Designing a minibinder against a PIN family toxin from Prosthecomicrobium hirschii

Target, the PIN family toxin component of a toxin-antitoxin system: MIDPFLIDECLYPGLVGVANARGHHATHVVHRGLQGRRDEHLMPFILQGNFIFVTSNTRDFLRLYAREAIHPGLILFLPGNLDRDLQAEFFAIALDTVEAMDDLINKVVEVRSDRSVTIRTLSKG

Starting binder, 77 residues: MEELIRELREKLEMLRQLMERLERAIEKLRRAREEGESEEEIEELEDEVKVIAGKIRLLGRMIDRAMRKIAERIAAA

Here is the predicted structure of the unmutated complex.
């Protein structure tokens, strides 16, 4: 069972449906009433709930996740300003990757503009 | 095989350290409640305990995975 996904405010809430259609639990920052929170204030929520976080806000979240010795995993869409259709495409690519993994603990999955995927380890230790 | 066992040992040491942090956080919370600290202080301490507990849960899954890899290597020999 893959951990639930939390989709960042910057991304289309309809991505929840993309995850659900493939049998995964997901929610969105707005649906949880977390909109407008500073990034660092989301981390306790993410860590308490074991959410795999999905965002295009690469720099800020890479910095925050690098401070954690253990975290549930991070999915990054590296291009900014993706429209809804492209976000769905990128998320589907990420899900294809994640479904082949045991889990994303301490991993970052990066989907690039050319649709290639990089999986790397990121943690304080 | 030596690599797998070393990795498991490192994770077990991390677990030991997180357990110590958890015990200290729980004791801080207990004292804060007994000494009548503010509701805000108590909530912050409760959040700290929950975050540490969450990390221990994730580490437990990493340890289980490491043990499964060792078992798979033995079966493949």
């Amino acid at each position: 069972m893959i951990d639930p996904f939390l989709i960042d405010e910057c991304l289309y809430p309809g991505l929840v449906g993309v995850a659900n259609a493939r049998g995964h639990h997901a929610t969105h920052v707005v649906h949880r009433g977390l909109q407008g929170r500073r990034d660092e204030h989301l981390m306790p929520f993410i860590l308490q709930g074991n959410f795999i976080f999905v965002t295009s806000n690469t720099r800020d979240f890479l910095r925050l996740y690098a401070r954690e010795a253990i975290h549930p995993g991070l999915i990054l869409f590296l291009p900014g300003n993706l429209d809804r259709d492209l976000q769905a495409e990128f998320f589907a690519i990420a899900l294809d990757t994640v479904e082949a993994m045991d889990d994303l603990i301490n991993k970052v999955v990066e989907v690039r503009s050319d649709r290639s995927v990089t999986i790397r380890t990121l943690s304080k230790g | 095989m030596e690599e797998l066992i070393r990795e498991l040992r490192e994770k077990l040491e991390m677990l030991r350290q997180l357990m110590e942090r958890l015990e200290r956080a729980i004791e801080k919370l207990r004292r804060a409640r007994e000494e009548g600290e503010s509701e805000e202080e108590i909530e912050e301490l409760e959040d700290e305990v929950k975050v540490i507990a969450g990390k221990i849960r994730l580490l437990g899954r990493m340890i289980d995975r490491a043990m499964r890899k060792i078992a798979e290597r033995i079966a493949a020999a």

The site on the target combined the helical residues P44, L47 and Q48 with loop residues: D3, N50, the stretch from E68 to P72, and D102, D103, I105 and N106. It thus offered nonpolar surface alongside several acidic side chains. The starting binder met it mainly with its second helix, with M14 reaching over from the first. All structures here, and all gains, losses and ties, are computational estimates and were not measured. Each mutant was made from the best design so far, called the current lead, and compared with it.

1. The first mutant was L58->Y + L59->W + M62->Y, all on the binder's second helix. L58 had nestled among the target's N50, I70, H71, P72 and I105, while L59 touched target I70 and M62 touched target I105. Modelled in complex, this variant was seemingly a far weaker binder, and it was dropped. It had no reliable placement on the target. Three aromatic rings may have been too bulky for this face of the helix.

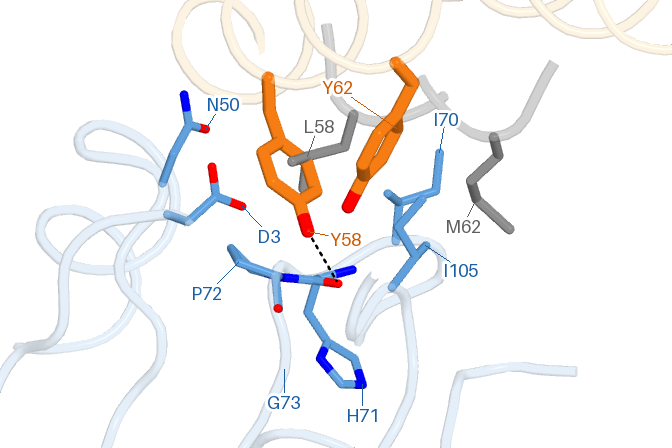
L58->Y and M62->Y near the target's N50, I70, P72 and I105, with old side chains in gray, new ones in orange and target residues in blue. Dashes in these pictures mark polar contacts in a single prediction; a bond that most other predictions lack is treated as absent in the text.

2. In L59->A + M62->R, the outgoing leucine had rested on target I70 and the methionine on target I105. The predicted effect was to strengthen binding, and the mutant became the current lead. A59 only grazed I70, but R62 lay against both isoleucines. Arginine's long stem can cover nonpolar surface while its charged tip stays in water, which may have suited this acidic neighborhood.

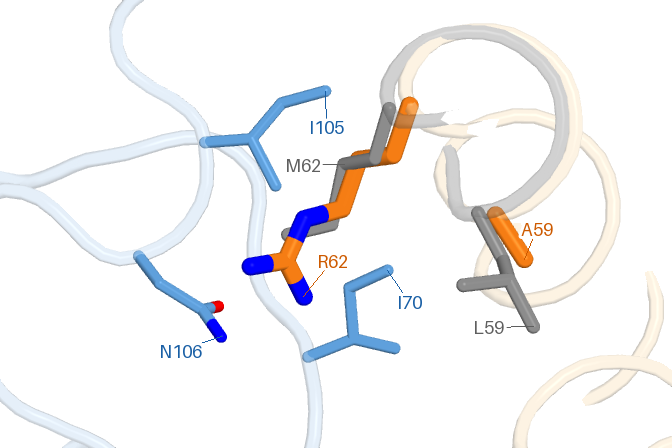
M62->R and L59->A with the target's I70, I105 and N106.

3. The pair I63->V + R65->K came next. I63 had made no lasting contact with the target, whereas R65 in the current lead leaned on target D102 and formed a salt bridge with it. With these replacements, computed binding improved, and both were carried forward. V63 stayed off the target, while K65 kept the D102 contacts and also paired with D103. Reaching both carboxylates was a plausible source of the gain, although lysine was not tested alone.

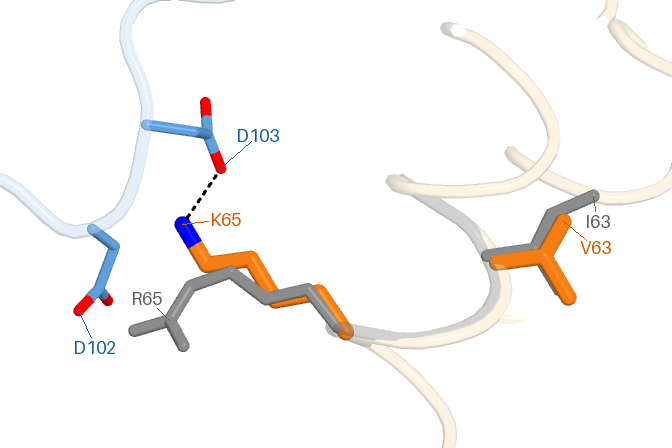
R65->K and I63->V with the target's D102 and D103.

4. L58->F + A59->L changed the leucine lying between target I70 and I105 and the alanine that grazed I70. In the model, this appeared to leave the binder much worse at binding, and the lead stood. The complex could not be placed with confidence. Since leucine at 59 had been accommodated in the starting design, the rigid ring at 58 was the likelier cause.

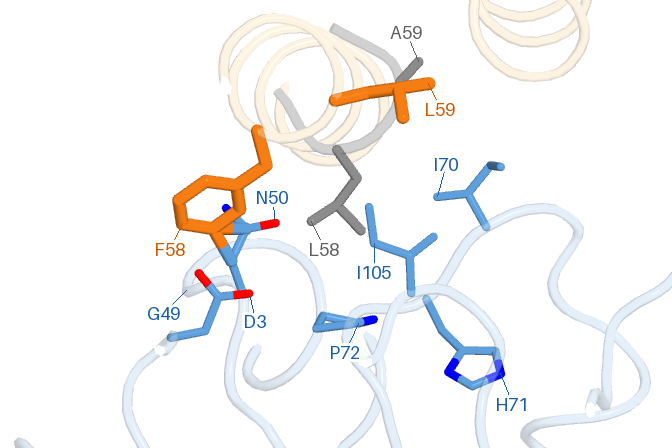
L58->F and A59->L near the target's N50, I70, H71, P72 and I105.

5. M14->I + L58->H involved both helices, whose outgoing residues had each touched target I70, L58 as one of several partners. This mutant was expected to bind far less avidly than the current lead and was set aside. Its position on the target was uncertain. Histidine is flat and polar, perhaps a poor substitute for leucine between two isoleucines, though I14 may also have contributed.

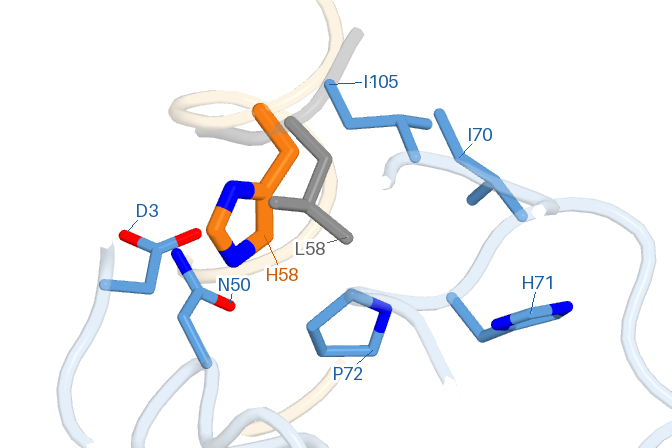
L58->H, laid onto the earlier design's pose, near the target's N50, I70, P72 and I105.

6. In M14->Q + I26->R + A53->E, only M14 had been in steady contact with the target, at I70. The modelled variant was seemingly a stronger binder and became the current lead, with all three replacements. Q14 still lay against I70 and added a hydrogen bond to the backbone of target A69, while R26 and E53 stayed clear of the interface. Glutamine has about methionine's reach, but its amide can satisfy an exposed loop backbone. That may explain the gain, although the two new charges could have helped indirectly.

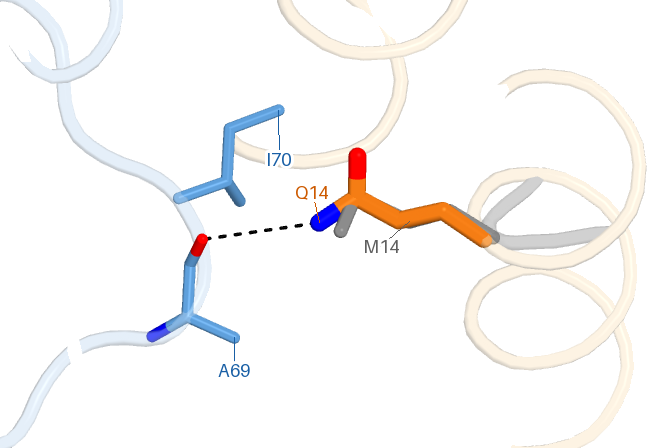
M14->Q with the target's A69 and I70.

7. L15->H + E23->A altered two first-helix residues, neither regularly touching the target. In the prediction, the pair left binding about as it was, and it was not kept. Neither new side chain engaged the target, which probably explained the indifference.

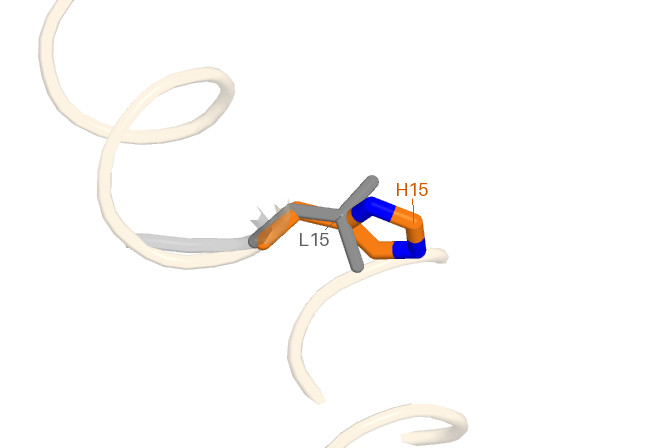
L15->H, with no target residue close enough to be drawn.

8. L58->N + R62->Y exchanged two residues that had both contacted the target's I70 and I105. Once they were replaced, predicted binding weakened sharply, so the lead was retained. No dependable complex emerged. Asparagine is close to leucine in shape but polar, suggesting that nonpolar character mattered at 58. Tyrosine also removed the charge at 62, so the effects could not be separated.

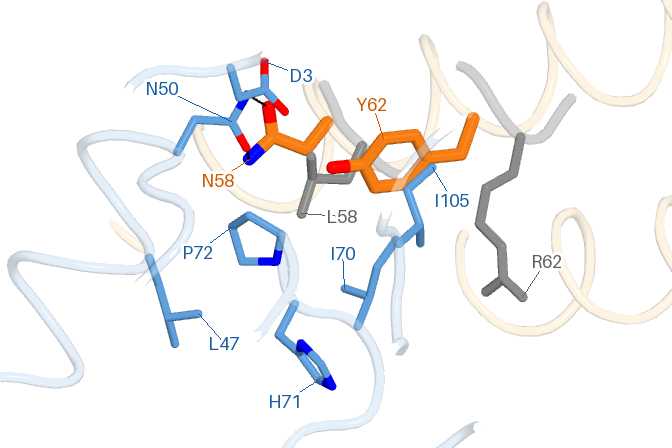
L58->N and R62->Y near the target's N50, I70, P72 and I105.

9. In K50->A + L58->F + A59->Y, the binder's K50 had rested on target Q48, L58 had occupied the patch around target P72, and A59 had brushed target I70. The model made this binder much worse at binding, and it was discarded. Its docking was unresolved. As in mutant 4, a ring at 58 came with a larger residue at 59, so crowding was a reasonable guess.

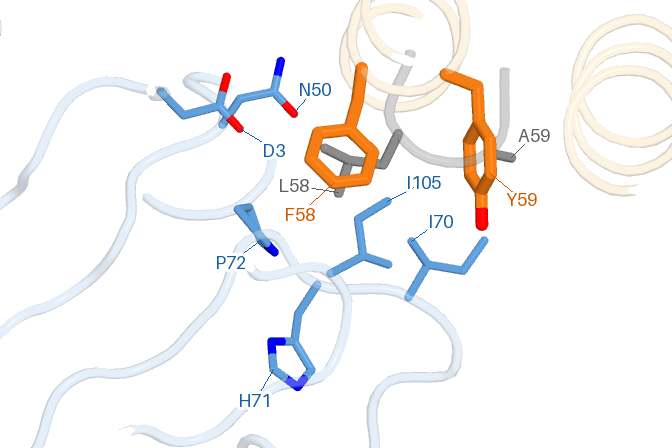
L58->F and A59->Y near the target's N50, I70, H71, P72 and I105.

10. The next mutant was M19->R + V51->S + K55->M. M19 had been off the interface, V51 had touched the target's P44, L47 and Q48, and K55 had lain across target L47 and I70 while forming a salt bridge with E68. The mutant was predicted to bind about as avidly as the current lead, which stayed in place. R19 found no partner, S51 kept only L47, and M55 kept L47 and I70 without the salt bridge. Apparently the lost contacts were dispensable in this combination, perhaps because methionine preserved lysine's long nonpolar stem.

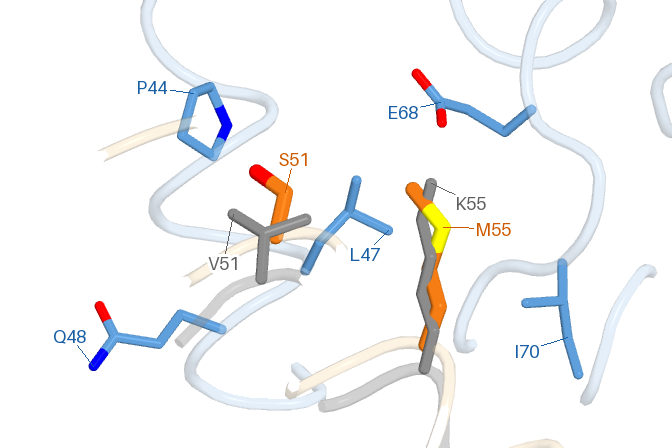
K55->M and V51->S with the target's P44, L47, Q48, E68 and I70.

11. K55->F + K65->N replaced two lysines, the first paired with target E68 and the second with target D102 and D103. The modelled variant was seemingly a far weaker binder and went no further. It had no trustworthy binding position. Because mutant 10 had tolerated losing the E68 bridge, the ring's bulk at 55 or the lost charge at 65 was the more likely explanation.

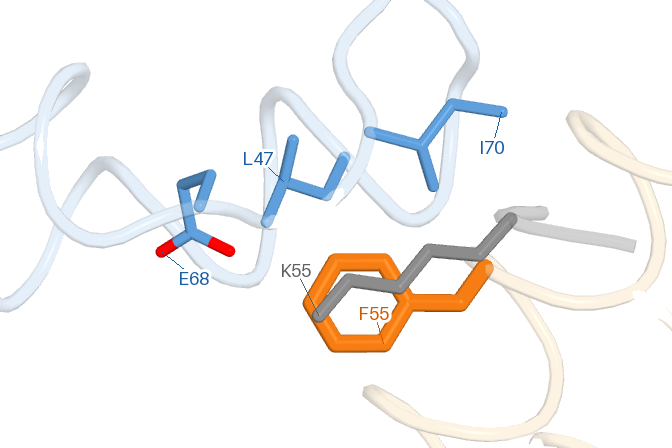
K55->F with the target's L47, E68 and I70.

12. In K50->L + L58->A, the binder's lysine had touched target Q48, and its leucine had met target N50, I70, H71, P72 and I105. The computed effect was to weaken binding greatly, leaving the lead unchanged. The binder could not be confidently located on the target. Alanine would leave most of leucine's space empty, suggesting that too little side chain was also costly, though L50 may have shared responsibility.

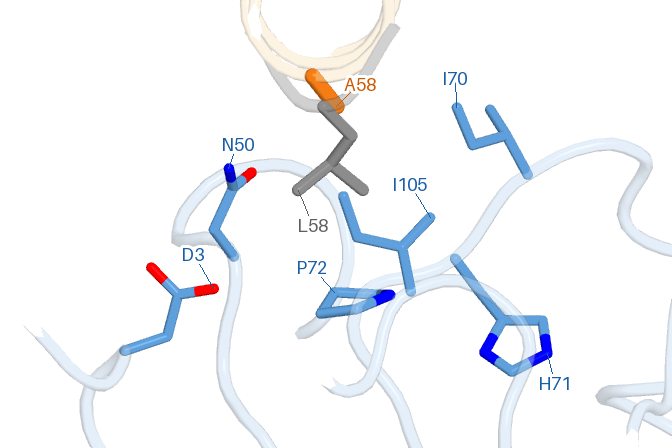
L58->A, laid onto the earlier design's pose, near the target's N50, I70, P72 and I105.

13. L58->V + R61->Y changed two neighbors of target I105, of which R61 had also formed a salt bridge with target D3. With this pair introduced, predicted binding fell steeply, and the mutant was rejected. The modelled arrangement was unreliable. Valine is nonpolar, but shorter than leucine and less favorable in a helix, and tyrosine cannot form the salt bridge. Either could have mattered.

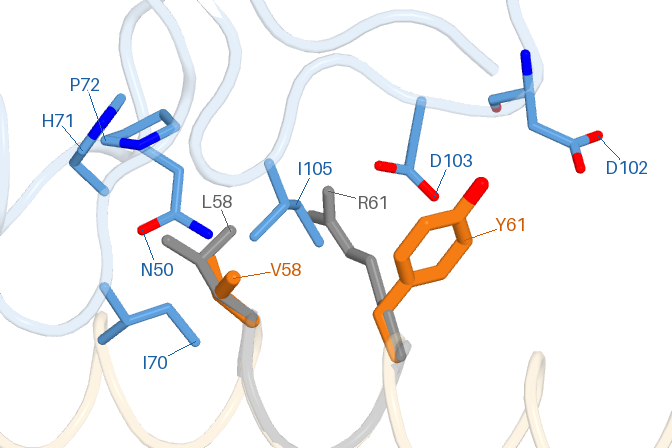
L58->V and R61->Y, laid onto the earlier design's pose, near the target's I70, P72, D102, D103 and I105.

14. V51->A + L58->Y acted on the binder's contacts with two target patches, P44, L47 and Q48 for the valine and the surface around I70 and I105 for the leucine. In the model, the binder appeared much worse at binding, and the lead held. No convincing placement was found. A small residue at 51 had been tolerated in mutant 10, which pointed toward the bulk of Y58.

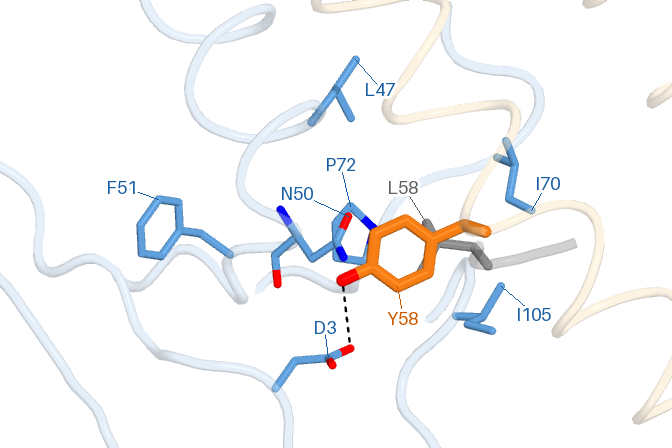
L58->Y near the target's L47, N50, F51, I70, P72 and I105.

15. In Q14->M + V51->L, the glutamine had touched target I70 and hydrogen-bonded to the A69 backbone, and the valine had sat against target P44, L47 and Q48. This mutant was expected to bind far less avidly than the current lead and was not adopted. M14 touched A69 and I70 without the hydrogen bond, and L51 kept P44 and L47 but lost Q48. The result fitted a useful role for glutamine's amide, but these modest contact changes did not fully explain so large a drop.

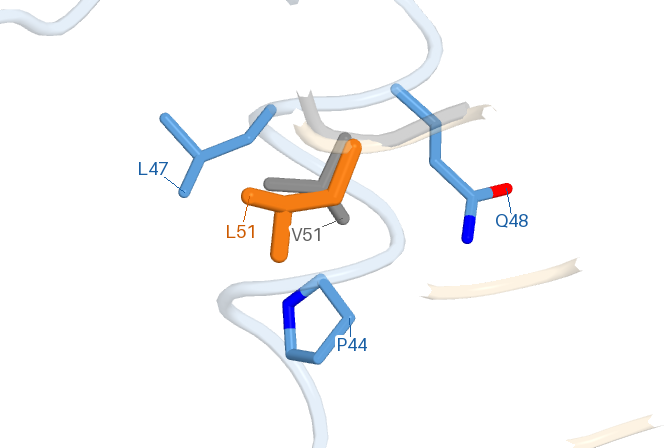
V51->L with the target's P44, L47 and Q48.

16. K55->S + R62->Q replaced two long, basic residues flanking target I70. K55 had also reached target L47 and E68, and R62 target I105. The modelled variant was seemingly a weaker binder, so the lead remained. S55 merely skimmed I70, Q62 kept only I105, and the binder's Q14 lost its hold on I70 too. Uncovering that isoleucine from several sides probably contributed, as the two lost charges may have.

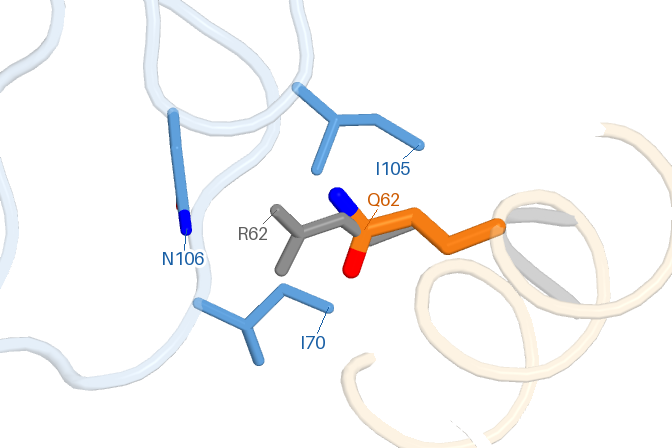
R62->Q with the target's I70, I105 and N106.

17. In D47->N + L58->H, the binder's D47 had only glanced against target Q48, while L58 had sat among target N50, I70, H71, P72 and I105. The predicted effect was to weaken binding severely, and the mutant was dropped. Its binding mode was uncertain. With the accompanying replacement so mild and peripheral, histidine at 58 was the probable cause, in agreement with mutant 5.

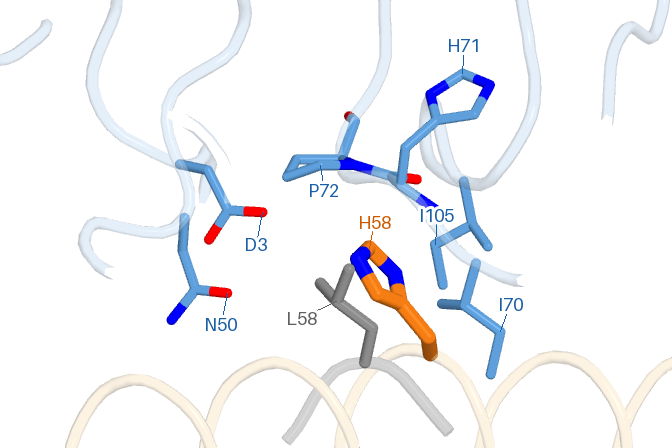
L58->H near the target's N50, I70, H71, P72 and I105.

The best design overall was mutant 6, carrying M14->Q + I26->R + A53->E + L59->A + M62->R + I63->V + R65->K. It was predicted to bind far better than the starting design, with a confidently modelled interface.

Final binder: MEELIRELREKLEQLRQLMERLERAREKLRRAREEGESEEEIEELEDEVKVIEGKIRLAGRRVDKAMRKIAERIAAA

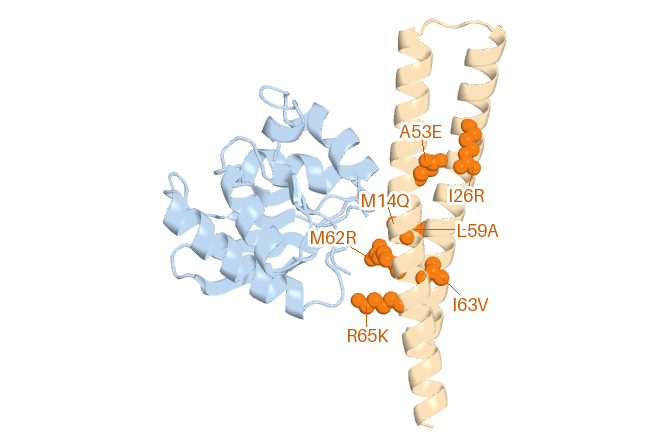
The whole final complex, with the target in pale blue, the binder in pale orange and the side chains that differ from the start as orange spheres.

The predictions favored a binder centered on leucine at 58, set among the target's N50, I70, H71, P72 and I105. Every mutant that made it aromatic, polar or smaller fared far worse, although each carried other replacements too. Around it, they favored long, flexible side chains covering target I70: lysine at 55 (methionine was tolerated in one combination), arginine at 62, and glutamine at 14, which also bonded to the A69 backbone. Alanine sufficed at 59.

At the margins, the favored design matched the target's acids with positive charges, binder R61 to D3, K65 to D102 and D103, and, less critically, K55 to E68. Binder V51 met the target helix at P44, L47 and Q48, while binder K50 touched Q48 and R57 hydrogen-bonded to its backbone. The predictions argued against replacing L58, adding aromatic rings along the contact face, shortening the side chains around target I70, or combining leucine at 51 with the loss of Q14.